Side-chain substitutions in a nanobody against an NTF2 family protein

The target, a nuclear transport factor 2 family protein from an Acidobacteriota bacterium: MNEQKNTETARRAYDLFKAGDIESLMGLYTDDASWESPKTENVAHSGKRKGKQQMLEFMSLVGEHSENIHFEPRETIAQGNKVVVLGDYRWRIPATGKEYESDFVHVCTFNDDGKITSFKEYLDTAAARDAYTASAQAA

The starting nanobody (VHH): EVQLVESGGGQVETGGSLRLSCQASGSTFSKYEMAWFRQRPGKEREFVATITSRSLLTTYGSSVKGRFTISRDNAKSTVYLQMNSLKPEDTAVYYCYAFRLMNPSWGQGTQVTVSS

Co-folded model of the target and the binder:
């Protein structure tokens, strides 16, 4: 079992992401890995992506559409070929001037070579949708 | 801290070409994903192109794919955007961008105007 090694890889992924070392981050994934966040109205980067080209597009859209205020992976749980990361983040959306915060859960699945084959995010999609949605005039 | 300065903007006729440059100051350029974004009149800022730091993997926005090419020279701390087959809808302020989760760096922008 490689649960400890997979946990270390998952933690390194967050360090690389926070540092902006996207090339090293993508090197932790298989070439055809899946990358998924819940499909959410007005959130252009949401949904399923496959392969490193689509992952790079995701990173570019996140950088275009949002500003990170904090990003804290707090706790990891590993079992078998999966590492689950629990944390929270807060984002500002320049286009709307709104912020949102959410707990997140990231499920990373590994192959026997210690590469990530899938990443799936769970978050408060209502909070994200509201932040990405321009305010409607009620009166 | 990294500072980004764009250059190479100007006025060009439809079908013409321009090359934008973005000069970075600081010792950390070679480890960043670098990108170009643009803001067209009355529109939100939109993604144009991204290039990774070492393997030079690129991706492009659908409206510029096949016409624009991003490249970089890490020894000169410079990223480029070659813009070919320009159209009036490419008229925008073009911004250079260095990805960092906490403190991303943006240039101040360079104007590109494509006349009919």

The site spans a helical stretch of the target from Phe17 to Met26, broken by a loop at Gly20 and Asp21, a helix from Lys52 to Glu64, and nearby strand residues. The nanobody meets it with all three CDR loops and part of its framework. Numbering runs sequentially along each chain.

Every structure and binding outcome here comes from computation, not experiment. Each round modifies the best design so far, called the reference, and is compared with it. Substitutions are always in the nanobody.

1. Leu101→Asn alters a CDR3 residue that lies against the target's Phe17, Lys18, Asn68, Phe71 and Trp91. Predicted binding is essentially unchanged, and the reference stays. Asn101 only grazes target residues Lys18 to Gly20, but the nanobody's Met102 takes up contacts with Phe17, Lys18 and Asn68, probably compensating for the leucine.

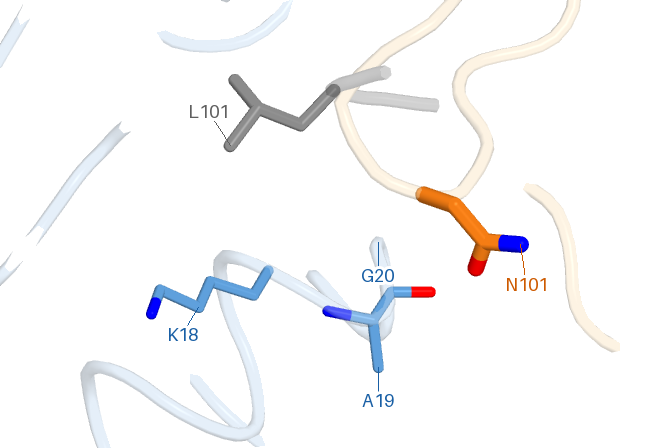
Leu101→Asn beside the target's Lys18, Ala19 and Gly20, with the old binder laid onto the new pose, the old side chain gray, the new one orange and target residues blue. Throughout, dashed lines are the polar contacts of just the one model drawn; the text counts only contacts that most of the models share.

2. Tyr97→Ser removes a CDR3 ring that rests on the target's Gly63. The modelled interaction gets weaker, so Tyr97 is kept. Serine makes no lasting contact and is probably too short to cover the helix surface that glycine leaves exposed.

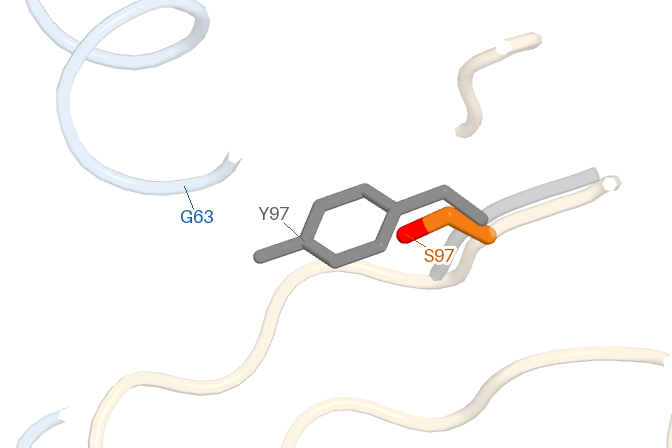
Tyr97→Ser near the target's Gly63.

3. Glu33→Ile in CDR1 is paired with Leu57→Trp in CDR2. The glutamate touches the target's Ile22 and Leu56 and hydrogen-bonds to its Ser60, while the leucine meets the target's Lys52, Gln53 and Leu56. The pair is expected to reduce affinity sharply and is dropped. No reliable complex emerges, and this round cannot separate the two effects.

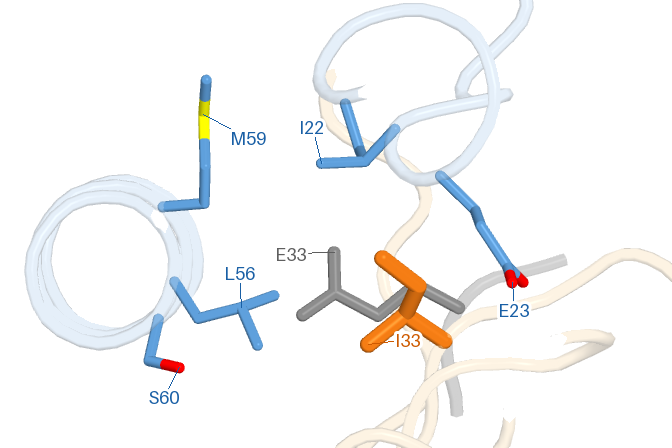
Glu33→Ile among the target's Ile22, Leu56 and Ser60.

4. Thr52→Trp and Ser55→Leu replace CDR2 residues that both hydrogen-bond to the target's Glu23, the threonine also touching the target's Leu56. The result is a large predicted loss, and neither is kept. The binding arrangement becomes uncertain, plausibly because hydroxyls suited to a carboxylate give way to bulky, largely nonpolar groups.

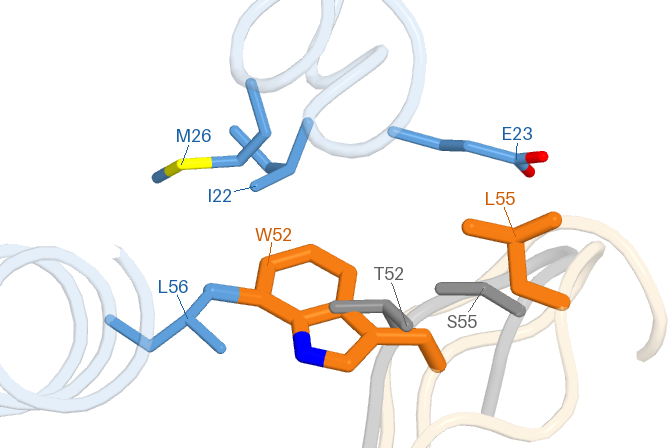
Thr52→Trp and Ser55→Leu around the target's Ile22, Glu23 and Leu56.

5. Thr50→His changes a CDR2 residue that contacts the target's Leu56 and hydrogen-bonds to its Ser60. Predicted binding is greatly reduced, and the reference stands. The variant has no dependable placement. A ring may fit poorly where a small hydroxyl side chain meets the helix.

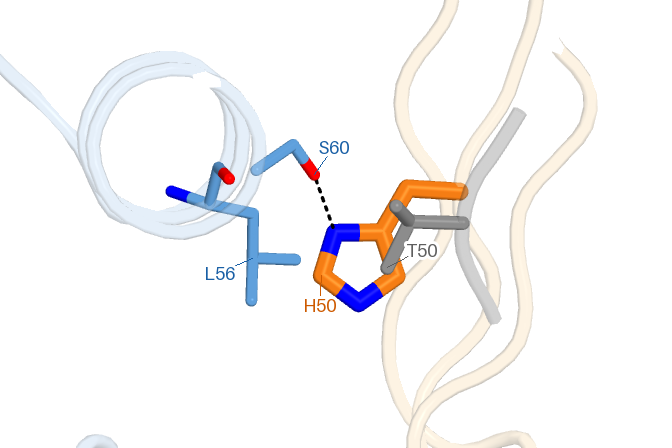
Thr50→His facing the target's Leu56 and Ser60.

6. Leu57→Trp now comes alone, replacing the side chain beside the target's Lys52, Gln53 and Leu56. This variant is predicted to bind far more weakly and is discarded. Its position on the target is unresolved, perhaps because the indole is too large. This substitution alone could account for round 3.

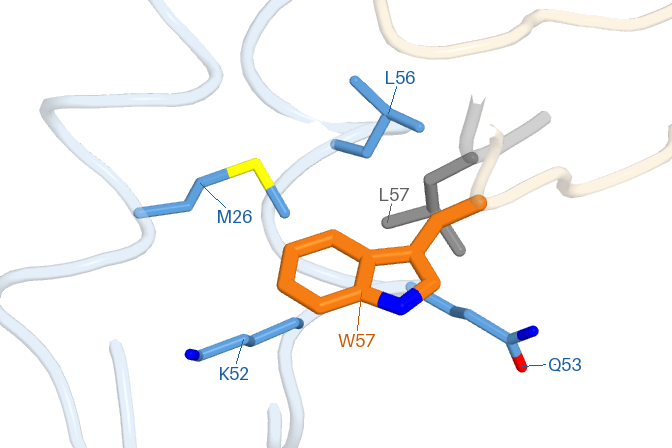
Leu57→Trp near the target's Lys52, Gln53 and Leu56.

7. Thr59→Ile exchanges a hydroxyl for an ethyl group at a CDR2 position touching the target's Leu56. The modelled interaction gets much weaker, so threonine stays. No trustworthy structure shows why, although the target's nearby Gln53 and Glu57 may favor a polar neighbor.

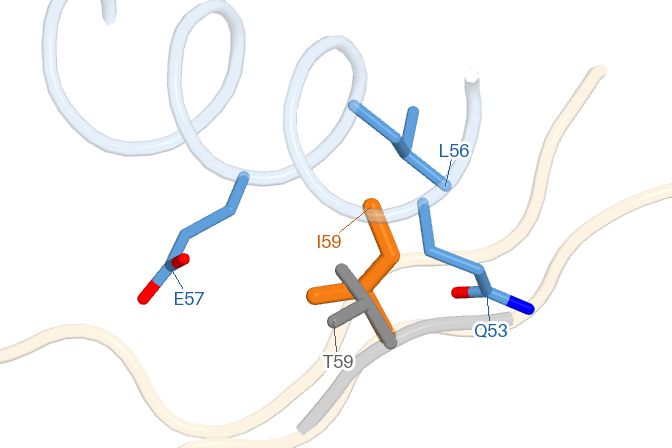
Thr59→Ile, laid onto the earlier design's pose, with the target's Gln53, Leu56 and Glu57.

8. Tyr32→Met changes a CDR1 residue with no persistent target contact. Predicted binding is improved, and this variant becomes the reference. Met32 only brushes the target's Gly20. Elsewhere, the nanobody's Leu101 gains a backbone hydrogen bond to Lys18 and its Glu44 reaches Ala95, while its Thr50 loses the bond to Ser60, Arg54 the salt bridge to Asp21, and Tyr97 the contact with Gly63. These mixed changes do not clearly explain the gain, which may be indirect.

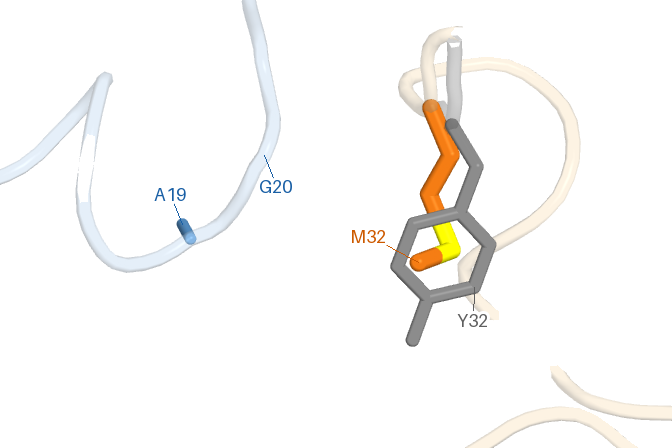
Tyr32→Met beside the target's Ala19 and Gly20.

9. Glu33→Ile is tested alone, at a position now touching the target's Ile22 and Leu56. It brings a large predicted loss and is not adopted. Isoleucine keeps those contacts, and some polar links form elsewhere, but the nanobody's Thr52 loses its hydrogen bond to Glu23 and its Leu101 the bond to Lys18. Nonpolar contact alone appears insufficient at position 33, though the contacts hardly explain so large a drop.

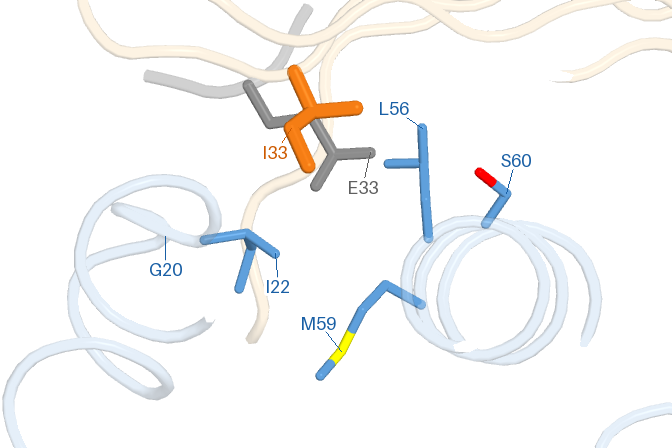
Glu33→Ile with the target's Ile22, Leu56 and Ser60.

10. Glu33→Asn shortens and neutralizes that same neighbor of the target's Ile22 and Leu56, while Pro104→His replaces a CDR3 residue with no regular contact. Together they are expected to enhance affinity, and both enter the reference. Asn33 hydrogen-bonds to the target's Gly20 backbone and still touches Ile22. His104 bonds to the Gly63 backbone and lies against Glu67. The nanobody's Arg45 gains a salt bridge to Glu64 and its Thr50 regains Ser60, although its Phe47 and Ser53 lose backbone bonds. Pairing with exposed target backbone plausibly helps, but neither substitution can be credited alone.

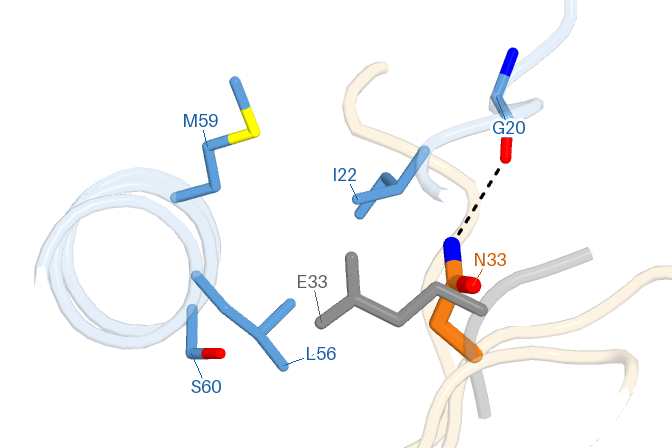
Glu33→Asn near the target's Gly20, Ile22 and Leu56.

11. Thr52→Ile alters a residue that touches the target's Ile22, Glu23 and Leu56 and hydrogen-bonds to Glu23. Predicted binding falls steeply, leaving the reference in place. No convincing complex forms. Isoleucine is branched like threonine but has no hydroxyl, so the bond to Glu23 probably matters, consistent with round 4.

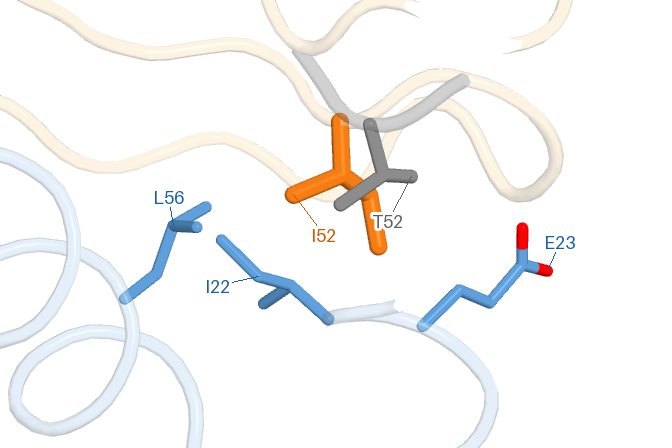
Thr52→Ile among the target's Ile22, Glu23 and Leu56.

12. Thr50→Met replaces the residue that touches the target's Leu56 and bonds to its Ser60. The design is predicted to bind more weakly and is set aside. Methionine contacts the target's Ile22 and Leu56 but loses the hydrogen bond, and new bonds from the nanobody's Thr58 and Thr59 to Gln53 seem not to compensate. Together with round 5, this suggests a preference for a small hydroxyl side chain.

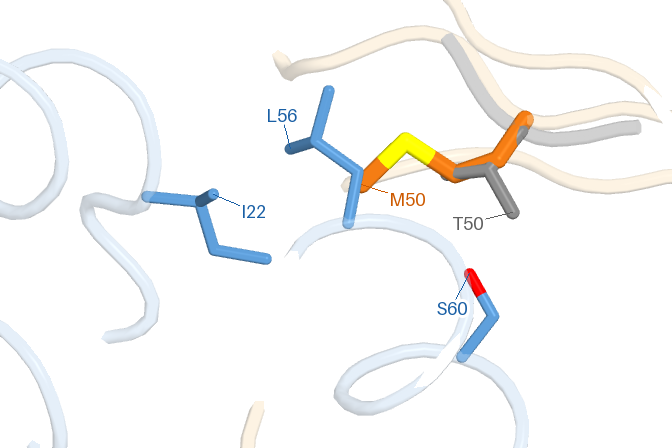
Thr50→Met with the target's Ile22, Leu56 and Ser60.

13. Leu57→Arg comes with Arg100→Lys in CDR3. The leucine now rests on the target's Met26, and the arginine hydrogen-bonds to the target's Ala19 backbone. The modelled interaction gets far weaker, and both are dropped. With no reliable structure, either a charge beside Met26 or the shorter reach of lysine could be responsible.

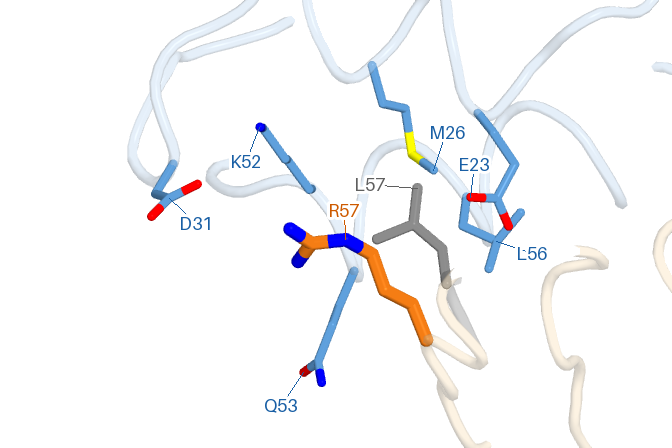
Leu57→Arg near the target's Glu23, Met26 and Leu56.

14. Leu57→Ile reshapes the contact with the target's Met26, while Phe99→Ser removes a CDR3 ring lying on the target's Ile22 and Ser60. A large predicted loss follows, and the reference is retained. The complex is poorly defined. Losing the ring may leave a gap between the helices, but the altered branching at position 57 could also contribute.

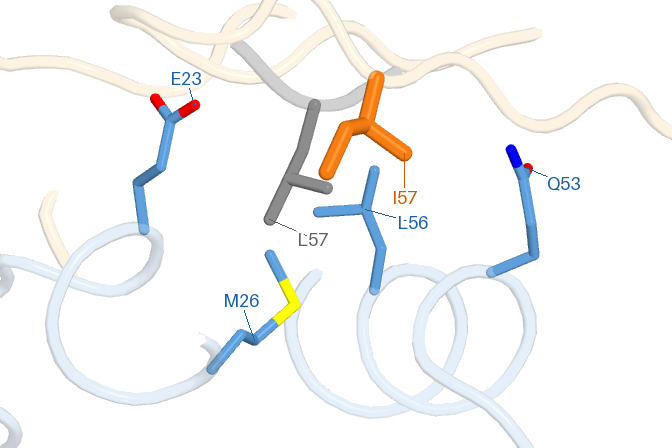
Leu57→Ile near the target's Met26, Gln53 and Leu56.

15. Arg54→Met in CDR2 accompanies Tyr97→Ile. The arginine forms salt bridges with the target's Asp21 and Glu23 and hydrogen-bonds to its Ser24. The tyrosine now covers the target's Gly63 and Glu64 and bonds to their backbone. Predicted binding is greatly reduced, so neither is kept. The docking is uncertain. Removing a positive charge from an acidic patch is a plausible cause, though isoleucine may also fit poorly.

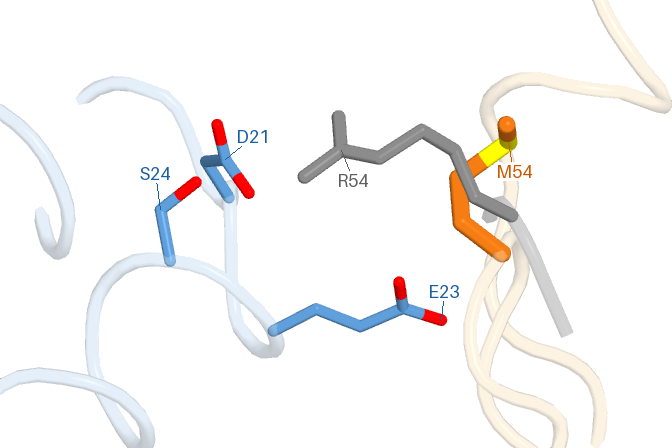
Arg54→Met facing the target's Asp21, Glu23 and Ser24.

16. Asn33→Tyr and His104→Ala replace the residues bonded to the backbone of the target's Gly20 and Gly63, respectively. The pair is expected to reduce affinity severely and is discarded. No placement is well supported. Tyrosine may crowd the target's Ile22, and alanine has no side-chain hydrogen-bonding group, but their effects cannot be separated.

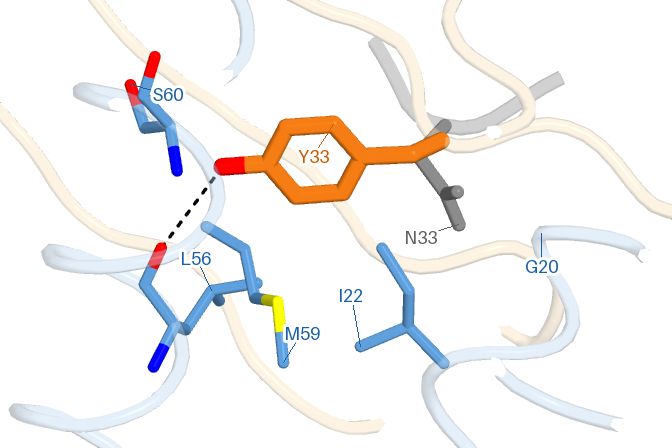
Asn33→Tyr near the target's Gly20, Ile22 and Leu56.

17. Tyr97→Met replaces the ring that covers and hydrogen-bonds to the target's Gly63 and Glu64. The modelled interaction gets stronger, making this the new reference. Methionine keeps the packing without the hydrogen bonds, and the nanobody's Met102 gains contact with Lys18 and a backbone bond to Asn68. Reach appears to matter more than a hydroxyl: tyrosine and methionine span the gap, whereas serine does not and the shorter, branched isoleucine may not.

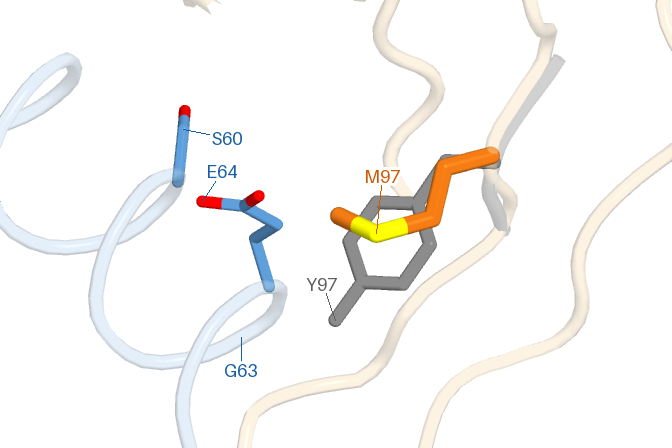
Tyr97→Met with the target's Ser60, Gly63 and Glu64.

18. Arg54→Asn and Leu56→Lys both change CDR2. The arginine engages the target's Asp21, Glu23 and Ser24, and the nanobody's Leu56 touches Glu23 and bonds to it through its backbone. The variant is predicted to bind much more weakly, so the reference holds. Both new residues touch Glu23, but the salt bridges and hydrogen bonds vanish, as does the backbone bond from the nanobody's Ser55. A nearby lysine apparently cannot stand in for this network, although neither substitution is isolated.

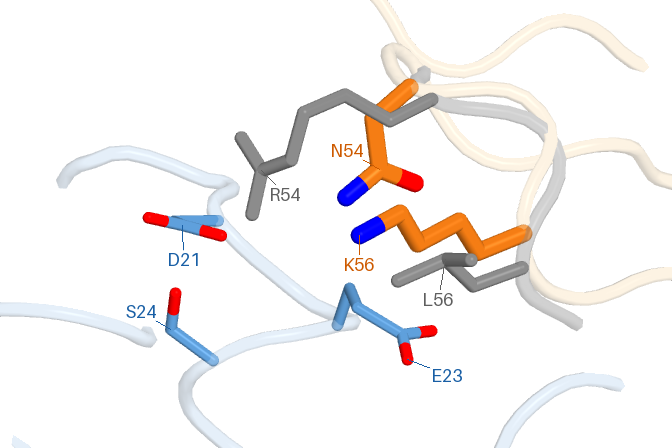
Arg54→Asn and Leu56→Lys beside the target's Asp21, Glu23 and Ser24.

The best design is that of round 17, carrying Tyr32→Met, Glu33→Asn, Tyr97→Met and Pro104→His. It is predicted to bind far more tightly than the start, with a confidently modelled interface.

Its sequence: EVQLVESGGGQVETGGSLRLSCQASGSTFSKMNMAWFRQRPGKEREFVATITSRSLLTTYGSSVKGRFTISRDNAKSTVYLQMNSLKPEDTAVYYCMAFRLMNHSWGQGTQVTVSS

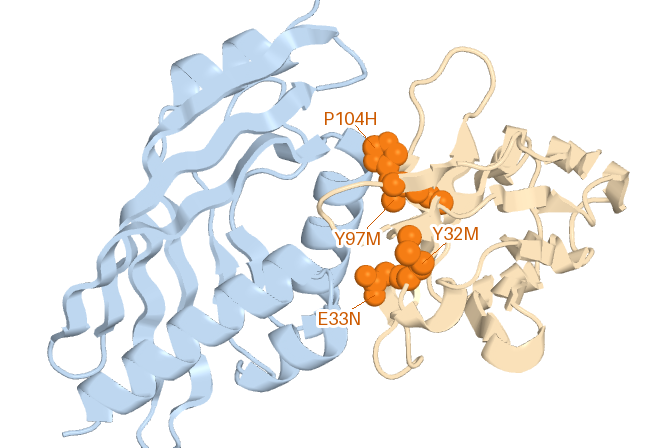
The final complex, with the target pale blue, the nanobody pale orange and the side chains that differ from the start as orange spheres.

For this target, the predictions favor a polar CDR2 network around its Asp21, Glu23 and Ser24, supplied by the nanobody's Thr52, Arg54 and the backbone of residues 54 to 56. Against the target's Gln53 to Ser60, they favor small hydroxyl side chains at nanobody positions 50 and 59. Asparagine at 33 and histidine at 104, supported only as a pair, meet the backbone of the target's Gly20 and Gly63.

Nonpolar packing completes the modelled interface: the nanobody's Leu57 on Met26, Phe99 on Ile22, a long, flexible Met97 over Gly63 and Glu64, and Leu101 and Met102 around Phe17. Position 101 also tolerates asparagine, and methionine is preferred to tyrosine at 32 for unclear reasons. The predictions argue against larger or nonpolar replacements for the CDR2 threonines, tryptophan at 57, isoleucine at 33 and serine at 97 and, on the evidence of paired substitutions only, against giving up Arg54.